Side-chain swaps in a minibinder against a bacterial PIN family toxin

The target was a putative toxin-antitoxin system toxin component of the PIN family, from bacteria, and the sequence shown may be one domain of it.

Target sequence: MSDSKRFVIDSNLLISRLLLPDSASARAVRCALACGTLLFSKESLTELGQVLQRPKFDRYLTLPERRHFLLLLHRIGQEVVITRRVQACRDPKDDMILEVALNGQAHAIITGDKDLLVLHPYLGVPILTAAQFLETYGSDAAL

Starting binder sequence: QRRFANYPPDVLEILLINAIVEFFSLFDDGPDPAERRRAARRIARKLTKEELREYAEFFAELVRRFRALREPRRRQ

Backbone model:
Amino acid sequence: MSDSKRFVIDSNLLISRLLLPDSASARAVRCALACGTLLFSKESLTELGQVLQRPKFDRYLTLPERRHFLLLLHRIGQEVVITRRVQACRDPKDDMILEVALNGQAHAIITGDKDLLVLHPYLGVPILTAAQFLETYGSDAAL
Amino acid sequence: QRRFANYPPDVLEILLINAIVEFFSLFDDGPDPAERRRAARRIARKLTKEELREYAEFFAELVRRFRALREPRRRQ
Repeated sequence: MSDSKRFVIDSNLLISRLLLPDSASARAVRCALACGTLLFSKESLTELGQVLQRPKFDRYLTLPERRHFLLLLHRIGQEVVITRRVQACRDPKDDMILEVALNGQAHAIITGDKDLLVLHPYLGVPILTAAQFLETYGSDAAL
Repeated sequence: QRRFANYPPDVLEILLINAIVEFFSLFDDGPDPAERRRAARRIARKLTKEELREYAEFFAELVRRFRALREPRRRQ
């Protein structure tokens, strides 16, 4: 059995905070890539693409570059087929994140969204902030 | 375009890994440079030979652009 970990990262944390100065979020994403695989569904990839098209990214990335970045994330990640649905969040888009984690047997969900964080742990899946994730998986985590 | 067209795949992989590490360094000054390189290596290993050149160029340009955007406006 593979020792590789499986993570779901909130689209806003993955995209908007990774591409802007925010060292905790960037460290968390890099750490997740160093020790595991990002999980996506077709639906969560679509939402990721929508986040990337927001005008606040115009000064950082051209539209072709944003598409190219999305394709890279899909290439390096693992697509999860959603067969089990949930209705746990006020925003149905947040249910999508939970569904990827459950159907993909994620080791953790990484998010800054308080509506998700209050559900921790969700059906056995930890829901962590970037800082909490780094405490567990970062290079300076206590043994 | 084809800035790296003459390089063999093993050199392109190294160039890509270095470009990704440099990109990560723009957003993180943490103490573990080996973690950055591990993440970059895992990314590079999932790409085809044709993709190595494309993404080496992609990350090199992103590094250049993000450095320019992080500099304060030239002193007036």

All structures and binding effects described here were predicted by computation, and none was measured in a laboratory.

Benchmarked against the starting binder, the F27E mutant ranked far lower for predicted binding. F27, in the binder's first helix, had packed against target L18 and L19, whereas the mutant could not be placed on the target with confidence. A carboxylate next to these leucines would probably give up hydration without finding a charged partner. The starting binder remained the working design.

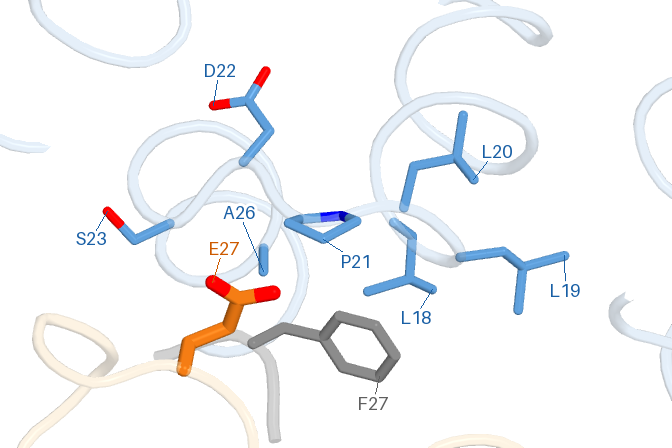
F27E laid onto the earlier pose near target L18 and L19, with the old side chain gray, the new one orange and target residues blue. Here and below, any dashes link polar atoms that lie close in one sampled model; the text counts only contacts that most of the models share.

The K46R swap tended to leave predicted binding alone and was not adopted. In the second helix, K46 had packed on target I76 and hydrogen-bonded to its backbone, while its own backbone bonded to target R75. Arginine kept these contacts and also reached the R75 backbone. Elsewhere, binder D32 gained a hydrogen bond to target S139, and binder E54 lost its packing on target H68. Either long, basic side chain seemed adequate at position 46.

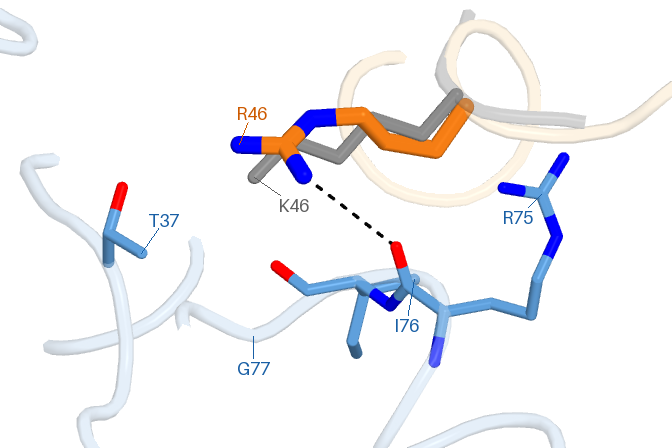
K46R beside target T37, R75 and I76.

For R65Q, predicted binding deteriorated sharply relative to the working design. R65, in the third helix, had formed a salt bridge with target E65 and a hydrogen bond to the backbone of target Y60. The mutant had no reliable pose and was discarded. Glutamine, being shorter and neutral, presumably could not reproduce the way arginine engaged both groups.

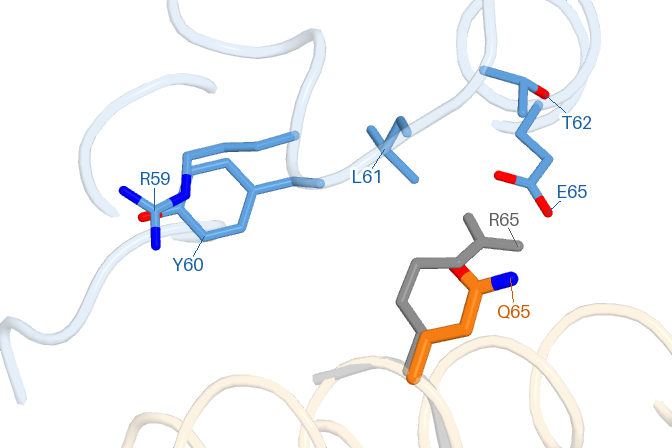
R65Q laid onto the earlier pose near target Y60 and E65.

With D10E/D32S, the predicted consequence was much weaker binding. D10, in the first helix, had no persistent target contact, and D32, in the following loop, had rested against target S139. No dependable complex emerged, and both swaps were dropped. So peripheral a contact did not readily explain the size of the loss, which could not be assigned to either swap.

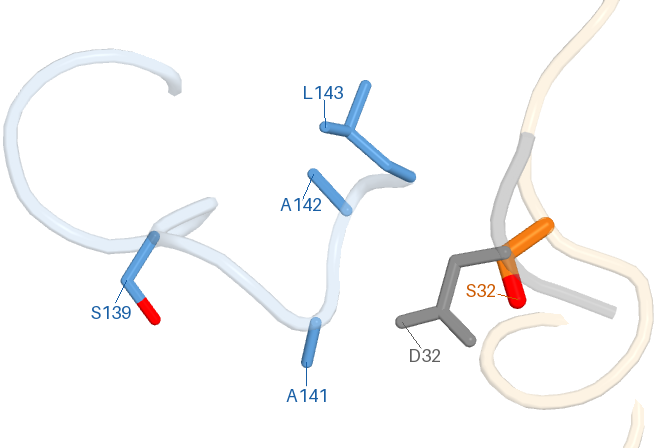
D32S near target S139, A141, A142 and L143.

Compared with the working design, the F27L mutant ranked higher for predicted binding. Where phenylalanine had packed on target L18 and L19, leucine only grazed target R17, L18, P21 and A26, and binder D28 lost its packing on target R27. These lighter contacts did not account for the gain. Together with F27E, the result suggested that the site preferred a nonpolar side chain but did not need a ring. F27L entered the working design.

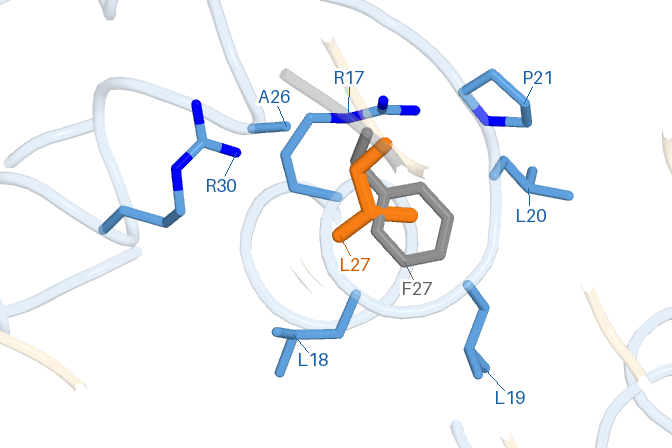
F27L among target R17, L18, L19, P21 and A26.

The L62I/L69F pair worsened predicted binding greatly and was rejected. In the third helix, L62 had packed on target L61, and L69 on target R59 and Y60. The mutant's placement was uncertain. Both swaps preserved hydrophobicity, so shape may have mattered: isoleucine branches close to the backbone, and phenylalanine needs more room than leucine.

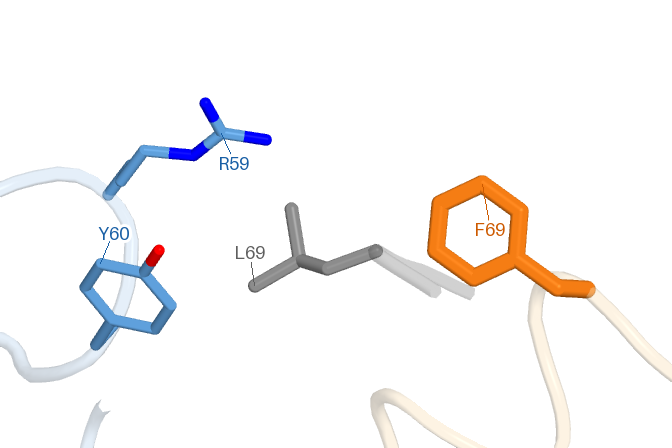
L69F laid onto the earlier pose beside target R59 and Y60.

For A39L/Y55F, predicted binding declined. A39, in the second helix, had lain against target L33 and A34, and leucine extended the contact to target R30. In the third helix, F55 still packed on target H68 and L72 but lacked the hydroxyl through which Y55 had bonded to their backbone. Small contact gains by binder F24, L27 and E35 came with the loss of binder R36 packing on target R30. The missing hydroxyl was a plausible cause, although crowding at position 39 could not be excluded. Neither swap was kept.

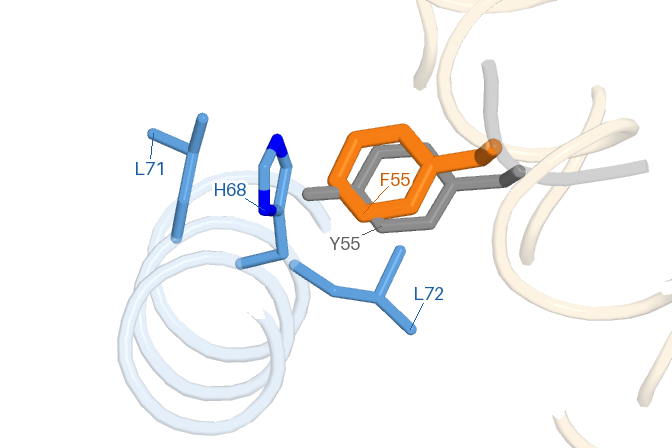
Y55F beside target H68, L71 and L72.

The predicted effect of A39P/F58V was a large loss of binding. A39 had fitted against target L33 and A34, and F58, in the third helix, had spanned target E65, H68 and F69. The mutant lacked a convincing bound arrangement and was set aside. Proline could have disrupted the second helix, and valine offered much less surface than the ring it replaced, so either might have been responsible.

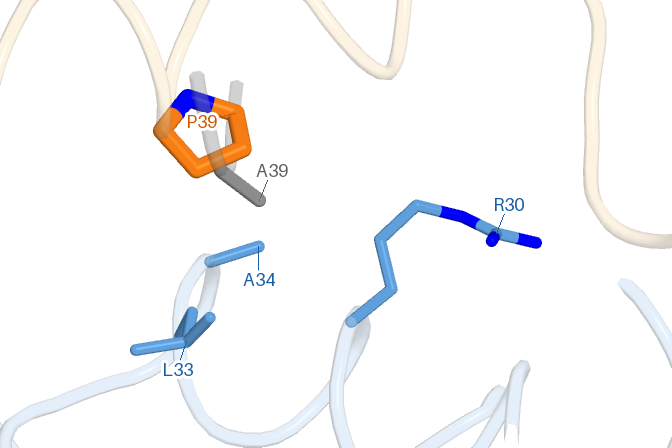
A39P near target R30, L33 and A34.

Measured against the working design in the predictions, D32N/Y55M ranked far lower for binding. D32 had hydrogen-bonded to target S139, and Y55 had provided both packing and hydrogen bonds at target H68 and L72. The mutant could not be docked reliably and was not retained. Asparagine can still form hydrogen bonds, whereas methionine has neither ring nor hydroxyl. This cast suspicion on Y55M, although tyrosine had again not been replaced on its own.

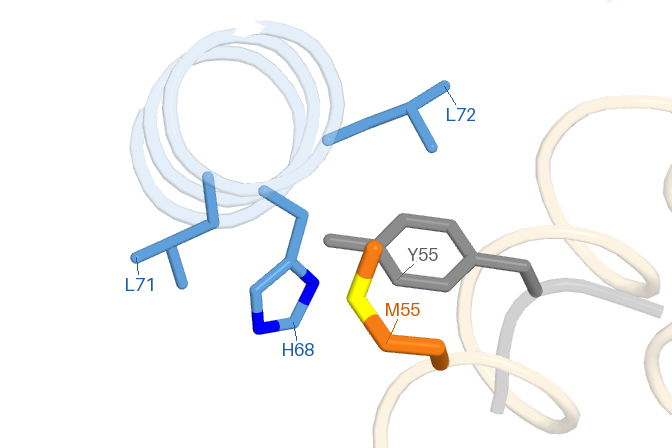
Y55M beside target H68, L71 and L72.

The R36M/L69I pair weakened predicted binding severely and was dropped. R36, in the second helix, had packed on target R30 despite their like charges, and L69 had lain on target R59 and Y60. No trustworthy pose was obtained. Any relief of repulsion by methionine was evidently insufficient. Isoleucine may have fitted the Y60 surface poorly, or R36 may have had a structural role.

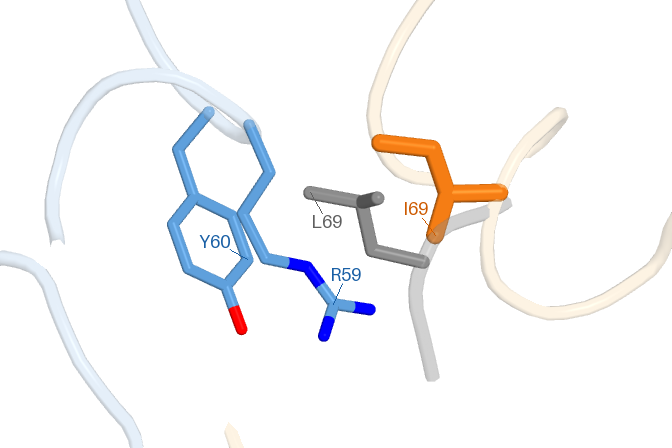
L69I beside target R59 and Y60.

For R65K, predicted binding fell far below that of the working design, and arginine was retained. Lysine nevertheless preserved the salt bridge to target E65 and the hydrogen bond to the target Y60 backbone, and binder D28 regained its packing on target R27. The contacts therefore did not explain the loss. Read alongside R65Q, the result implied that positive charge alone was insufficient, and that the reach or flat guanidinium group of arginine mattered.

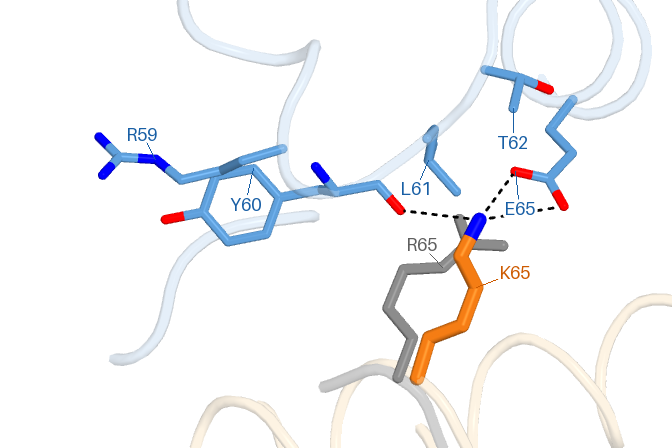
R65K beside target Y60 and E65.

With R36E/I43L, the computed outcome was much poorer binding. Both positions lay in the second helix, where R36 had contacted target R30 and I43 had packed on target I76. The mutant had no well-defined pose and was rejected. Glutamate might have been expected to pair with R30, but it could also have repelled binder D28, D32 and E35, while leucine changed the shape presented to I76. These possibilities were not separated.

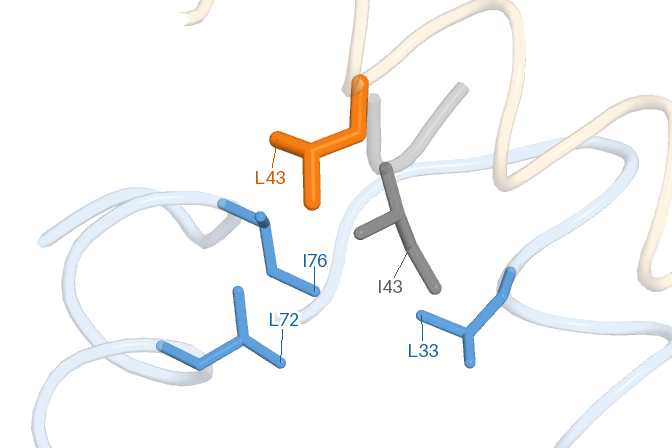
I43L laid onto the earlier pose near target L33, L72 and I76.

Set against the working design, the F24P/F66V mutant ranked much lower for predicted binding. F24, in the first helix, had packed on target R30, and F66, in the third, on target L19 and Y60. The complex could no longer be modelled with confidence, and the pair was discarded. Both swaps removed an aromatic ring from the interface, and proline probably also strained the first helix.

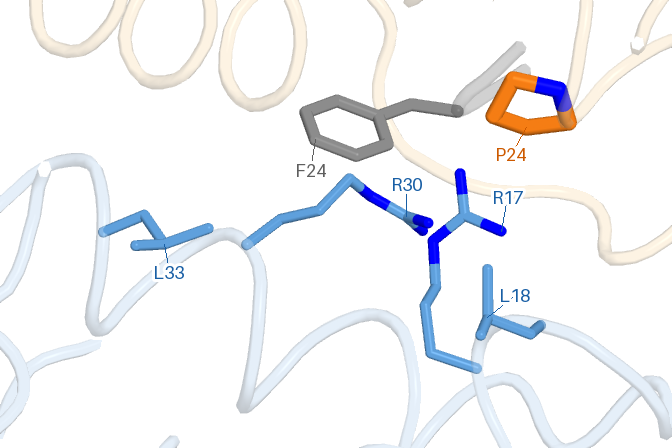
F24P near target R17, L18, R30 and L33.

The E35L/R45G pair improved predicted binding. In the second helix, E35 had packed only on target C31 in the working design, whereas leucine covered target R30, C31 and A141. Position 45, in the same helix, made no lasting target contact as arginine or glycine. Binder L27 also settled against target L19 and P21, and binder D32 against target R27. Broader nonpolar packing by L35 was the likelier explanation, although it was not tested separately. Both swaps were carried into the working design.

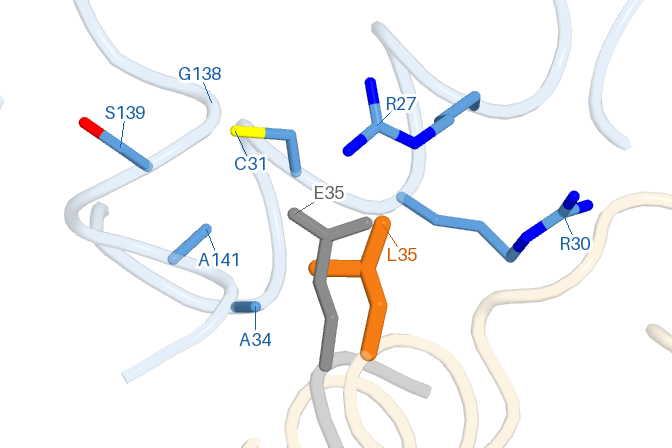
E35L beside target R30, C31 and A141.

For A39R/F58D, predicted binding deteriorated greatly, and neither swap was adopted. A39 had sat against target L33 and A34, and F58 against target E65, H68 and F69. The mutant yielded no credible pose. Arginine would bring bulk and positive charge close to target R30, while aspartate would replace a packing ring with a negative charge near target E65. Either mismatch could have contributed.

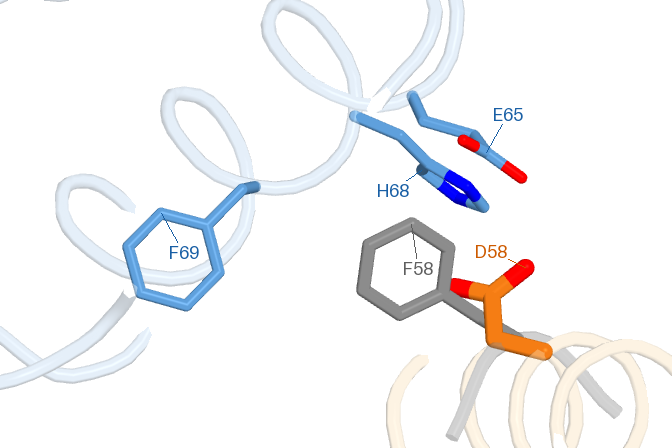
F58D laid onto the earlier pose near target E65, H68 and F69.

The predicted consequence of E61R was that binding held. E61, in the third helix, had only brushed target E65, and arginine formed a salt bridge with it. The new pairing may have added little because it was exposed to solvent, or because binder R65 already engaged the same carboxylate. The working design was left unchanged.

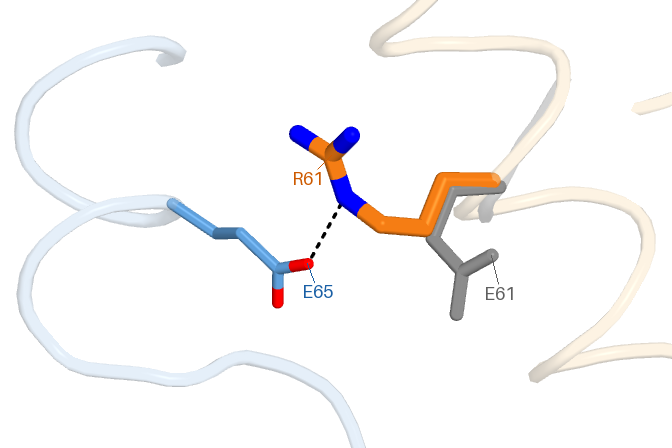
E61R beside target E65.

Benchmarked against the working design, F24W/G30D ranked higher for predicted binding. F24 had packed on target L18 and R30, and the larger tryptophan also reached target L33. Binder G30, in the loop after the first helix, had made no steady contact, whereas aspartate packed on target R27 and formed salt bridges with target R27 and R30. Binder A39 shifted its packing from target L33 to R30, and binder K46 lost a hydrogen bond to target T37. Wider aromatic coverage and charge complementarity both offered reasonable explanations, though their shares were unknown. Both swaps joined the working design.

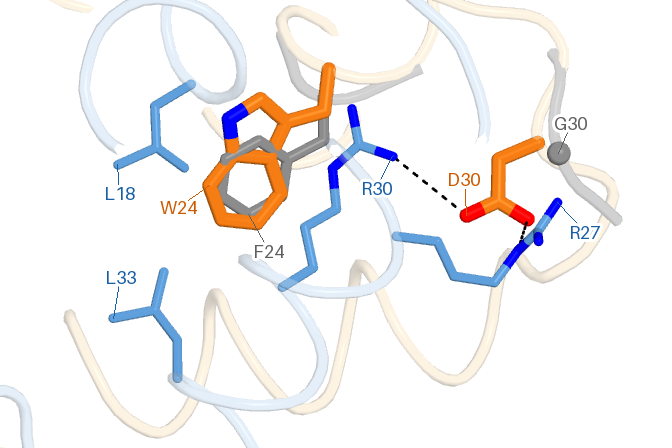
F24W/G30D beside target L18, R27, R30 and L33.

The E54V/E61R pair tended to leave predicted binding where it was and was not taken forward. E54, in the third helix, had packed on and hydrogen-bonded to target H68, and valine lost that contact. R61 again turned a glancing contact with target E65 into a salt bridge. Since E61R alone had made little difference, E54 appeared dispensable, although a small compensation between the swaps remained possible.

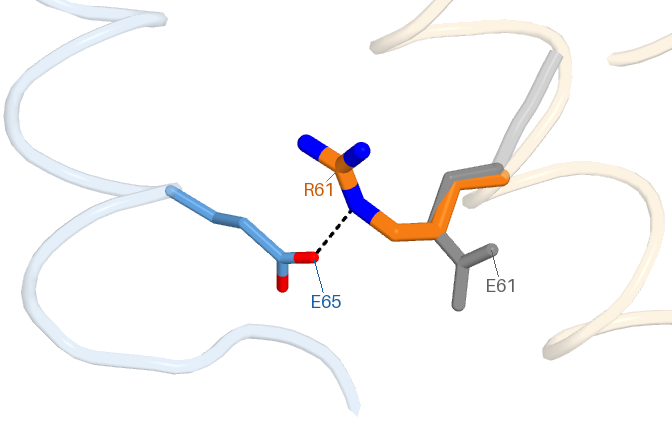
E61R beside target E65 in the E54V/E61R mutant.

For N18E/R74A, predicted binding persisted essentially unchanged. Binder position 18, in the first helix, and position 74, in the tail, had no sustained target contact before or after the swaps, which probably explained the tolerance. The working design stayed as it was.

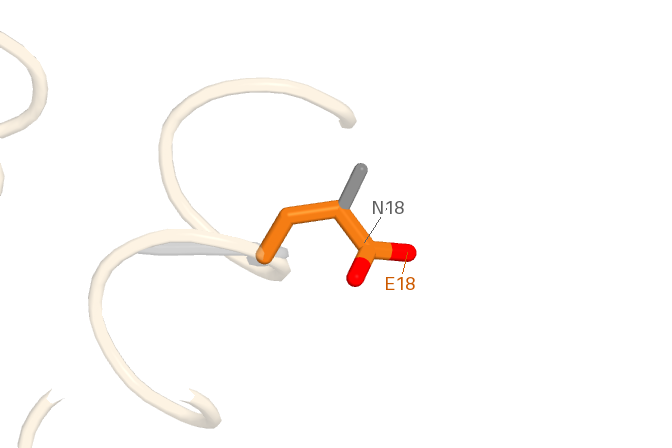
N18E, with no target residue close enough to be drawn.

The best design overall carried F24W/F27L/G30D/E35L/R45G. It ranked far above the starting binder for predicted binding and had a confidently modelled interface.

Final binder sequence: QRRFANYPPDVLEILLINAIVEFWSLLDDDPDPALRRRAARRIAGKLTKEELREYAEFFAELVRRFRALREPRRRQ

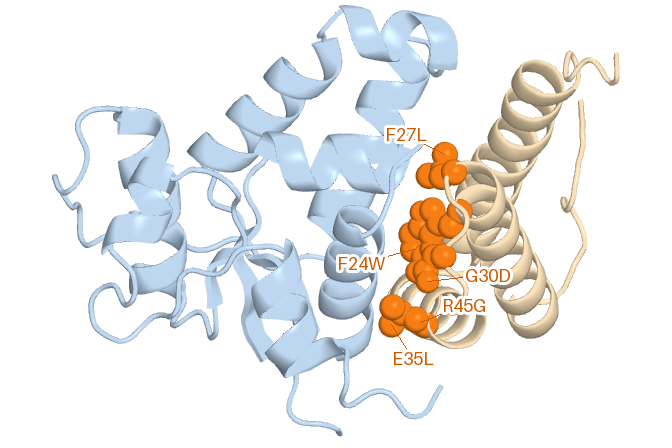
The final complex, with the target pale blue, the binder pale orange and side chains differing from the start shown as orange spheres.

Overall, the predictions favored nonpolar coverage of target L18 to P21 and R30 to A34, with a large aromatic at binder position 24 and leucine at 27 and 35. They also favored an acidic loop residue at 30, facing target R27 and R30. Of these preferences, only leucine at 27 was isolated by a single swap. Across the interface, they specifically favored arginine at 65, which engaged target E65 and the Y60 backbone, while position 46 accepted lysine or arginine against target R75 and I76.

Evidence from paired swaps supported keeping a small alanine at binder position 39, isoleucine at 43 against target I76, tyrosine at 55 against target H68 and L72, and phenylalanine at 58 against target H68 and F69. It likewise supported leaving D32, R36, L62, F66 and L69 in place, the last two covering target Y60. Binder positions 18, 54, 61 and 74 appeared tolerant. The predictions argued against a carboxylate at 27 and, less directly, against proline in the contacting helices or trading interface rings for small side chains. Neither chemical similarity nor an extra salt bridge was a dependable guide to predicted binding.